# Interface mutations in a minibinder against a DUF5615 domain

The target was a DUF5615 domain-containing protein from Actinomycetota: MKLLVDEALQDAVAHRLTTAGHDTTHVRILGLAGHTDDEVMALAISDSRVLVTTDTDFGTILALTGAAGPSVVLLRGIGDSVDERVDALLDVLPRVEYELSEGAVVVIEPDRYRMRYLPIDDA

The starting design was a 90-residue minibinder: MIITARESKATVIFDADRGEILFFFDGILVGERDPEGEMTIYPDKVDVPGMSAENRRDIRRAFARAYRRVGPENPRLQRILRRFLHFLLN

This is the structural model for those sequences.
């Protein structure tokens, strides 16, 4: 899966996902550290990457704009260590790959994961 | 209209007017869809992808019963069930 890891997560998360077989990069490696949410989303779209983040603002932007992409994976309530974040991602990403390819927001929490198709407000 | 469809331990409750789904396996809430279209899986107590082929087949059969009650004239409702089942089984 092609992933873009947001600056809210450690560079090591992107490295671990690459070792697991995902085509993963990090906002900092691309020289985008400190850029706006809109710039990060535009890169995710142009590079055909699913955005991986802990920042709820990306989901809010998608809901307010009614956009069909990029797909977003949000970690919420997961511990902030590299191991905890990687473990959560590697457990859930295979289960939601189809939905993410179609356009979705997936929220990963400690005891559940949730999904909505994009654009948000599609019944 | 509320549809309840069951096969063995698998139970689907579909409120067709609200677009709401509750899915239970062996009496445990495993997944749900809210009226806004958000789907949730609770994997800690029941790991559906890790189930036996027989249990996964029973889940598909429970949904097949719900599809038949909805009928082919309601493609939106069938899509709601189909998308949820796909999300549940992976």
């Amino acid at each position: 899966m092609k992933l873009l890891v947001d600056e809210a997560l450690q560079d090591a998360v992107a490295h671990r996902l690459t070792t697991a077989g995902h085509d993963t990069t990090h906002v900092r490696i691309l020289g985008l550290a400190g850029h706006t949410d809109d710039e990060v989303m535009a890169l995710a779209i142009s590079d055909s990457r699913v955005l991986v983040t802990t920042d709820t603002d990306f989901g809010t932007i998608l809901a307010l704009t009614g956009a069909a992409g990029p797909s977003v994976v949000l970690l919420r309530g997961i511990g902030d260590s590299v191991d905890e974040r990687v473990d959560a991602l590697l457990d859930v990403l295979p289960r939601v790959e189809y939905e993410l390819s179609e356009g979705a927001v997936v929220v990963i929490e400690p005891d559940r994961y949730r999904m909505r198709y994009l654009p948000i407000d599609d019944a | 209209m509320i549809i309840t469809a069951r096969e063995s331990k698998a139970t689907v409750i579909f409120d067709a007017d609200r677009g709401e789904i509750l899915f239970f396996f062996d009496g445990i809430l495993v997944g749900e869809r809210d009226p806004e279209g958000e789907m949730t899986i609770y994997p800690d107590k029941v790991d559906v992808p890790g189930m036996s082929a027989e249990n996964r087949r029973d889940i598909r059969r429970a949904f097949a019963r719900a599809y038949r009650r909805v009928g082919p004239e309601n493609p939106r409702l069938q899509r709601i069930l189909r998308r949820f089942l796909h999300f549940l089984l992976n």

The site comprised a target strand (R112 to Y117), helical residues including R95, Y98 and E99, and flanking loops. Binder strand 5 paired with the target strand through backbone hydrogen bonds from M39 to M115 and from I41 to Y113. Binder helix 2 brought R83, H86 and F87 against the site.

All complexes were modeled, so the structures and binding outcomes are predictions rather than measurements. Each mutant was made from, and compared with, the parent, meaning the best design up to that point.

## R83K

R83K made little difference to the calculation, and the starting design remained the parent. In binder helix 2, lysine lay against target Y117 as arginine had. Both offer a long, positively charged side chain, which may explain the tolerance.

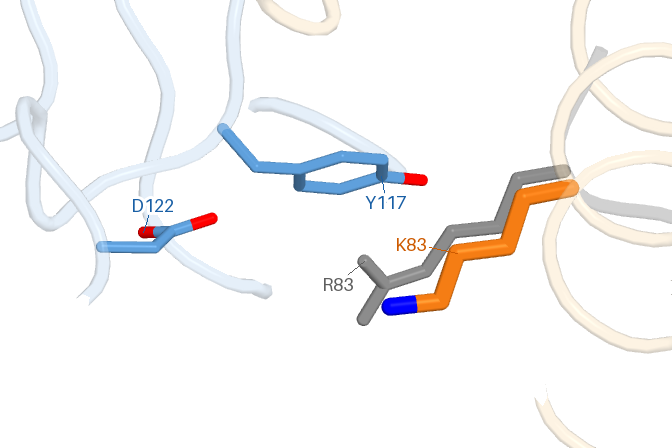
R83K is shown with target Y117 and D122 in blue, the old side chain in gray and the new one in orange. These views use one predicted model apiece and draw its polar contacts as dashes; the text follows the consensus of the predictions, so the two can differ.

## M39D and D44T

M39D with D44T was strongly disfavored. Binder strand residue 39 kept its contacts with target M115, while loop residue 44 remained marginal, near target D111. However, the binder shifted, and its H86 lost a hydrogen bond to target E99. Placing a carboxylate against nonpolar M115 was a plausible cost, although neither mutation was tested alone.

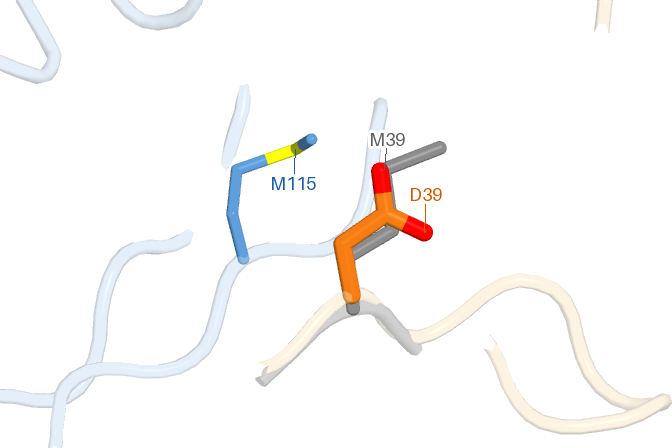
M39D is shown beside target M115.

## P43T

The calculation favored P43T, which became the parent. Proline, in the loop after binder strand 5, had rested against target Y113. Threonine kept that contact and added hydrogen bonds to the backbone of target D111 and R112, including a backbone-to-backbone bond with D111.

Unlike proline, threonine has an amide hydrogen and a hydroxyl to donate, so it probably extended the strand pairing. The gain came even though binder D47 lost its salt bridge to target R95 and binder N90 lost contact with that residue.

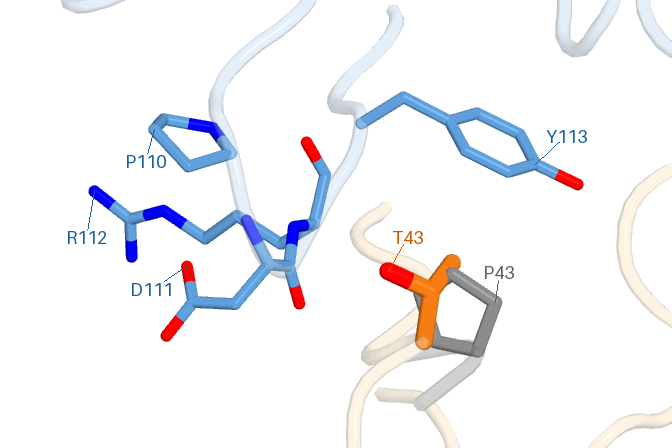
P43T is shown with target P110, D111, R112 and Y113.

## Y67R and F87L

Y67R with F87L was favored, and both were carried forward. Position 67, in binder helix 1, made no steady target contact as either residue. In helix 2, leucine occupied the same patch as phenylalanine, against target E99, Y113 and M115.

Binder M39 now also reached target Y117, while T43 lost its bond to the R112 backbone and P49 left R95. The smaller leucine may have let the surfaces settle differently, but this mutant alone could not apportion credit.

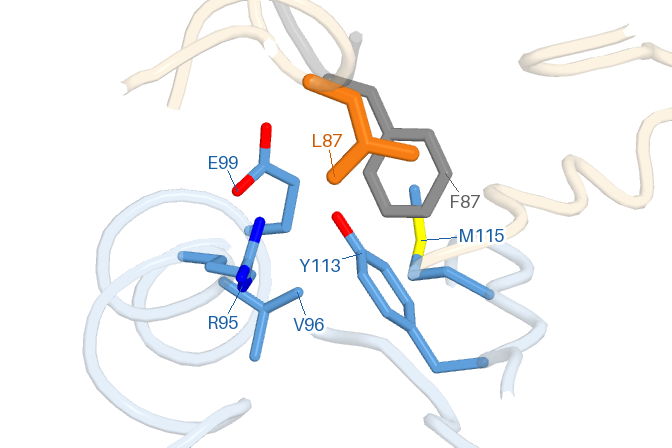
F87L is shown with target R95, V96, E99, Y113 and M115.

## L87F

The reversion L87F was disfavored, so leucine stayed. Phenylalanine additionally touched target V96, and binder P49 returned to R95, but binder M39 lost its contact with Y117. Because R67 was retained, this result isolated a benefit from leucine, which apparently fitted the patch better than the larger ring.

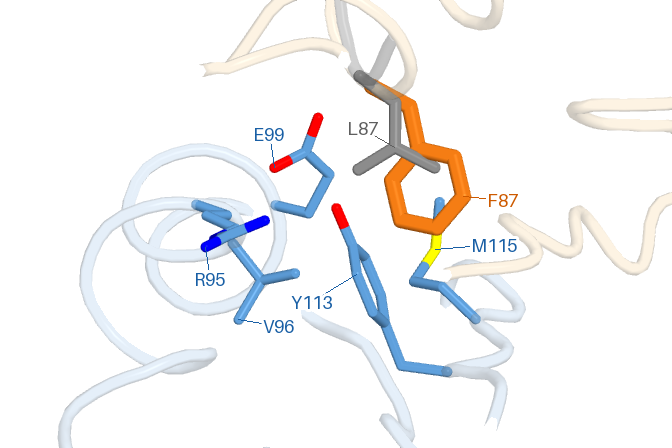
L87F is shown with target R95, V96, E99, Y113 and M115.

## Y42H and D44G

Y42H with D44G was neither favored nor disfavored, and the parent stood. On the binder strand, tyrosine had packed against target R112, whereas histidine only grazed D111 and R112. Glycine removed a loop carboxylate lying near the like-charged D111. Either both changes were minor or they offset each other.

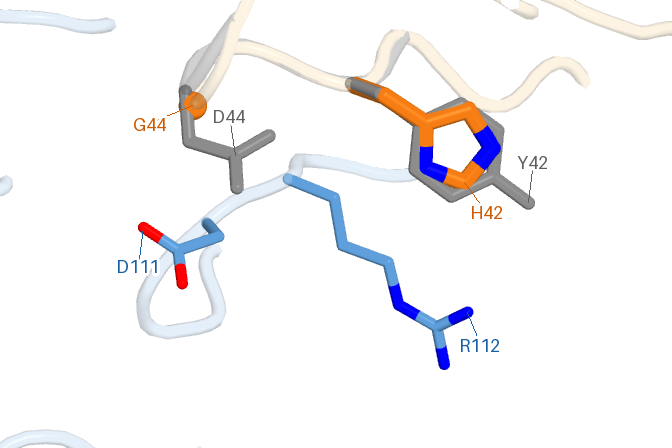
Y42H and D44G are shown near target D111 and R112.

## E38H and L87P

The calculation strongly disfavored E38H with L87P. Binder strand residue 38 lost its salt bridge to target R114 and lay against R116 instead. Proline at 87 kept contact with target E99 and M115 but not Y113, and it tends to disrupt helices. Either mutation could have caused the decline.

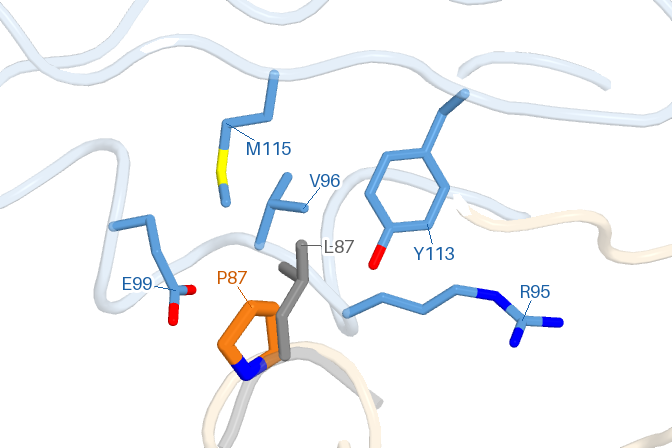
L87P is shown with target R95, V96, E99, Y113 and M115.

## M39L and I41T

M39L with I41T was heavily disfavored. Both binder strand positions kept their backbone bonds and their packing on target M115 and Y113, but leucine did not reach Y117. New contacts from binder E38 to R116 and from T43 to the R112 backbone did not compensate. Shorter reach at 39, greater polarity at 41, or both probably degraded the hydrophobic fit.

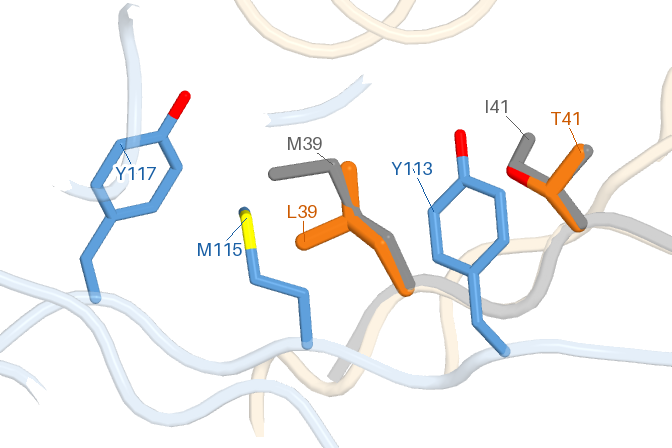
M39L and I41T are shown with target Y113, M115 and Y117.

## D44K and R83W

D44K with R83W was disfavored. Lysine in the binder loop removed the like-charge pairing with target D111 but formed no salt bridge. Tryptophan in helix 2 lay against target Y117, as arginine had. The contacts did not explain the decline.

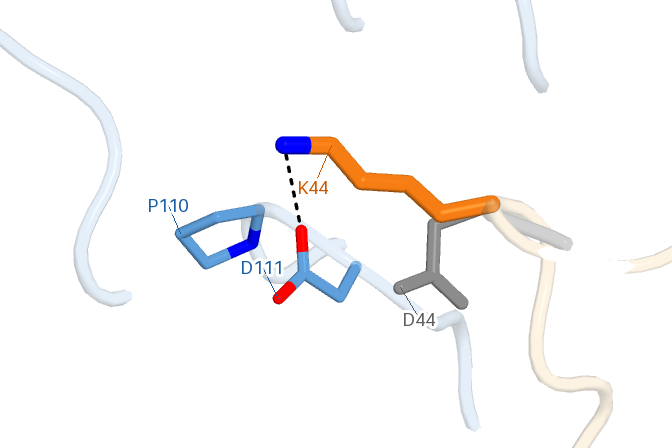
D44K is shown near target P110 and D111.

## D44G

D44G alone left the prediction essentially level and was not retained. The binder loop lost its packing and charge conflict with target D111, while T43 regained its bond to the R112 backbone. The neighboring acids therefore seemed to impose little net penalty.

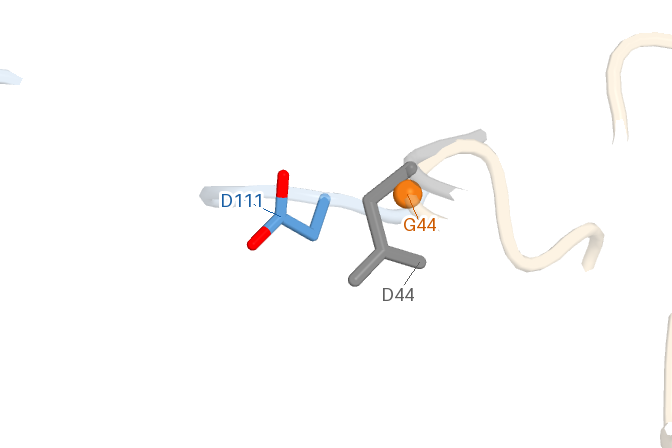
D44G is shown beside target D111.

## Y42H

The calculation was likewise indifferent to Y42H alone, and tyrosine stayed. Histidine gave up close packing on target R112, suggesting that this contact contributed little. The earlier neutral pair thus appeared to reflect two minor changes.

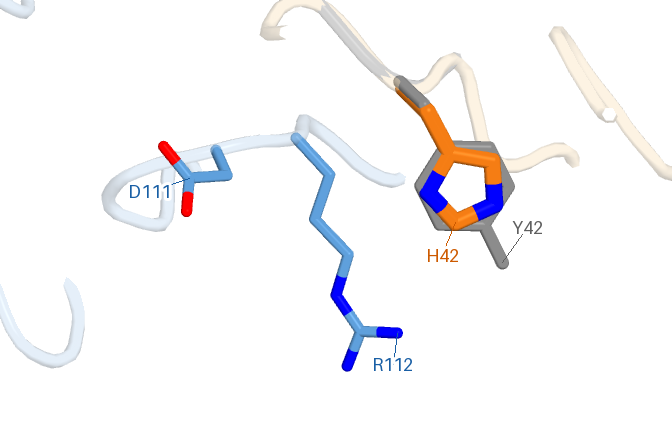
Y42H is shown near target D111 and R112.

## D47N

D47N had no appreciable effect and was not adopted. This binder loop residue only brushed target R95, before and after. With the original salt bridge already absent from the parent, neutralizing the charge probably had little to disturb.

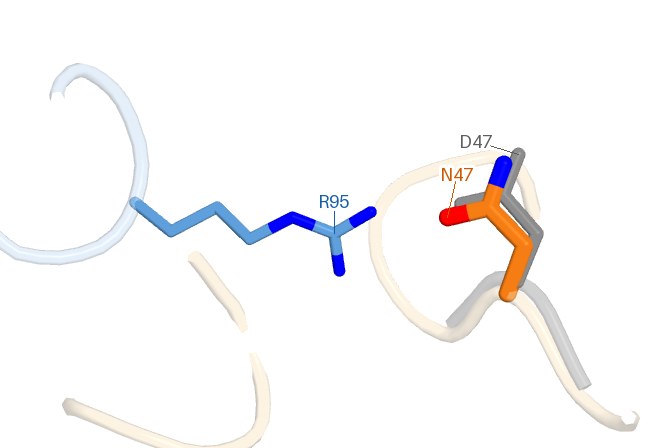
D47N is shown near target R95.

## E36H

E36H came out about even, leaving the parent unchanged. This binder loop position kept its backbone hydrogen bond to target R116, an interaction that needs no particular side chain. Removing the negative charge near target D122 brought no evident gain.

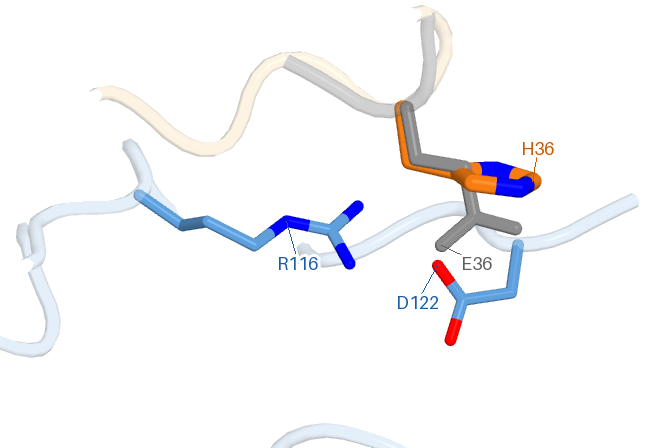
E36H is shown with target R116 and D122.

## E38L and D47L

E38L with D47L was sharply disfavored. Leucine at 38 packed against target R114 and R116 but could not form the salt bridge, while leucine at 47 lost the marginal contact with R95. Added contacts from binder T43 to R112 did not offset the decline. Both mutants lacking E38 fared badly, pointing to its charge, although each carried another mutation.

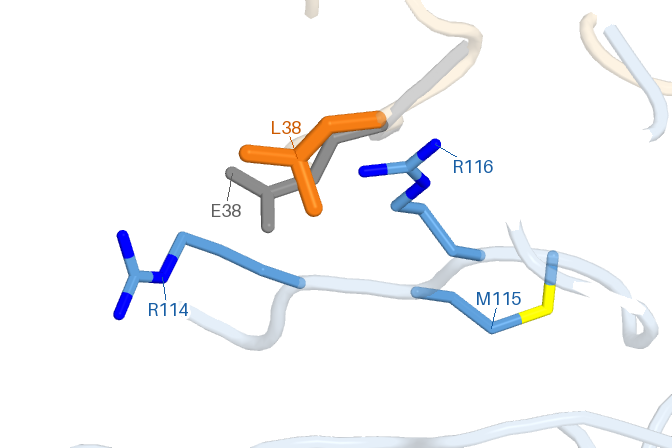
E38L is shown with target R114, M115 and R116.

## D44R and L87F

The calculation disfavored D44R with L87F. Arginine lay against target D111 without forming a salt bridge, and phenylalanine covered the same patch as leucine. Binder D47 and P49 re-engaged target R95, but M39 again lost Y117. Since L87F alone was also disfavored, no penalty from D44R was needed to explain the result.

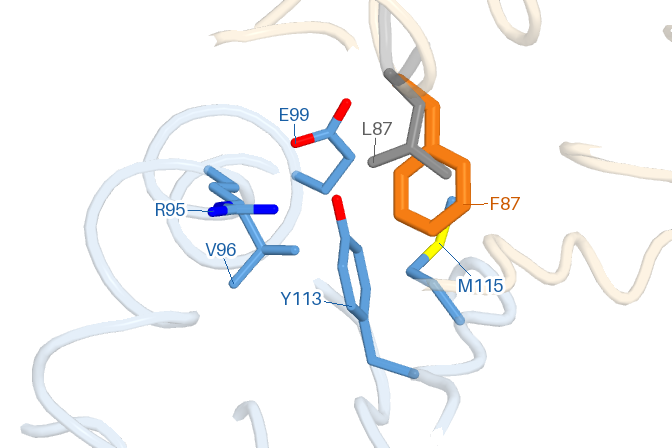
L87F from the D44R double mutant is shown with target R95, V96, E99, Y113 and M115.

## G37N and L87F

G37N with L87F was strongly disfavored. Binder strand residue 37 still only skirted target M115 and R116, and residue 87 kept its partners. Binder E38 gained contact with R116, and T43 with the R112 backbone. The decline exceeded that of L87F alone, implicating G37N. Glycine may permit a backbone shape that asparagine strains, although the contacts showed no cause.

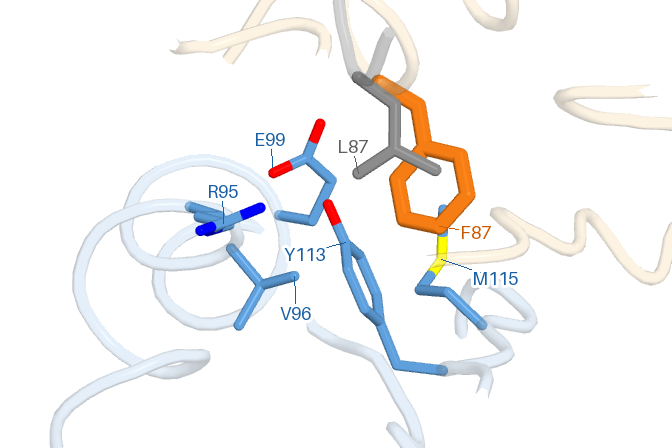
L87F from the G37N double mutant is shown with target R95, V96, E99, Y113 and M115.

## D44E and L87I

D44E with L87I was disfavored. Glutamate preserved the like-charge contact with target D111, and isoleucine still met target E99, Y113 and M115. The unchanged partners offered no explanation, although isoleucine branches closer to the backbone than leucine and may have suited the helix or the patch less well.

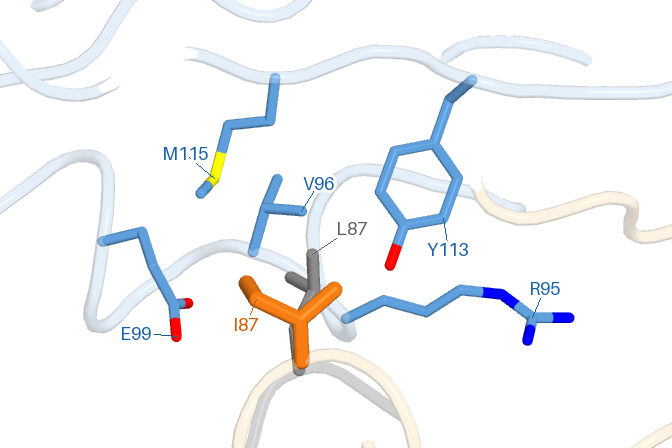
L87I is shown with target R95, V96, E99, Y113 and M115.

## Final design and target preferences

The best design carried P43T, Y67R and F87L. It was favored over the start, and its interface was predicted with confidence.

Final sequence: MIITARESKATVIFDADRGEILFFFDGILVGERDPEGEMTIYTDKVDVPGMSAENRRDIRRAFARARRRVGPENPRLQRILRRFLHLLLN

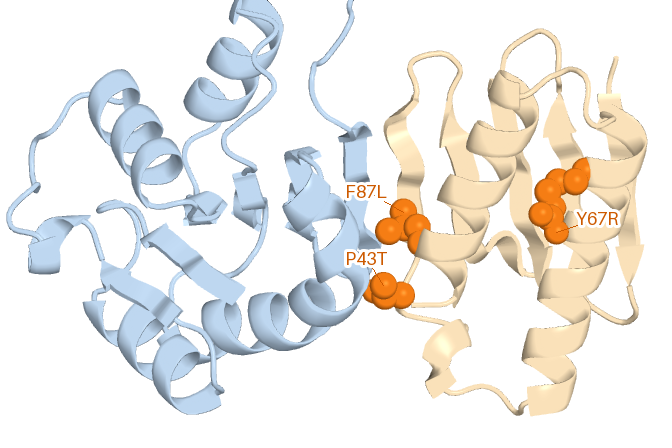
The final complex is shown with the target in pale blue, the binder in pale orange and side chains that differ from the start as orange spheres.

The predictions favored a binder strand paired with the target backbone at M115 and Y113, extended to D111 by threonine rather than proline at binder position 43. In binder helix 2, they favored leucine over phenylalanine at 87, against target E99, Y113 and M115. Alongside it, binder H86 hydrogen-bonded to E99, and position 83 accepted arginine or lysine against Y117.

Evidence from double mutants also supported keeping binder G37, an acidic residue at 38 facing target R114, methionine at 39 against M115 and Y117, and hydrophobic isoleucine at 41 against Y113. Binder positions 36, 42, 44 and 47 tolerated the single substitutions tested, and the contribution of R67 remained unresolved.

The changes to avoid, all drawn from disfavored pairs, were loss of the charge at 38, replacement of G37 or M39, a polar residue at 41, tryptophan at 83, and proline or isoleucine at 87. Neither removing the nearby like charges nor regaining contact with target R95 was sufficient to improve predicted binding.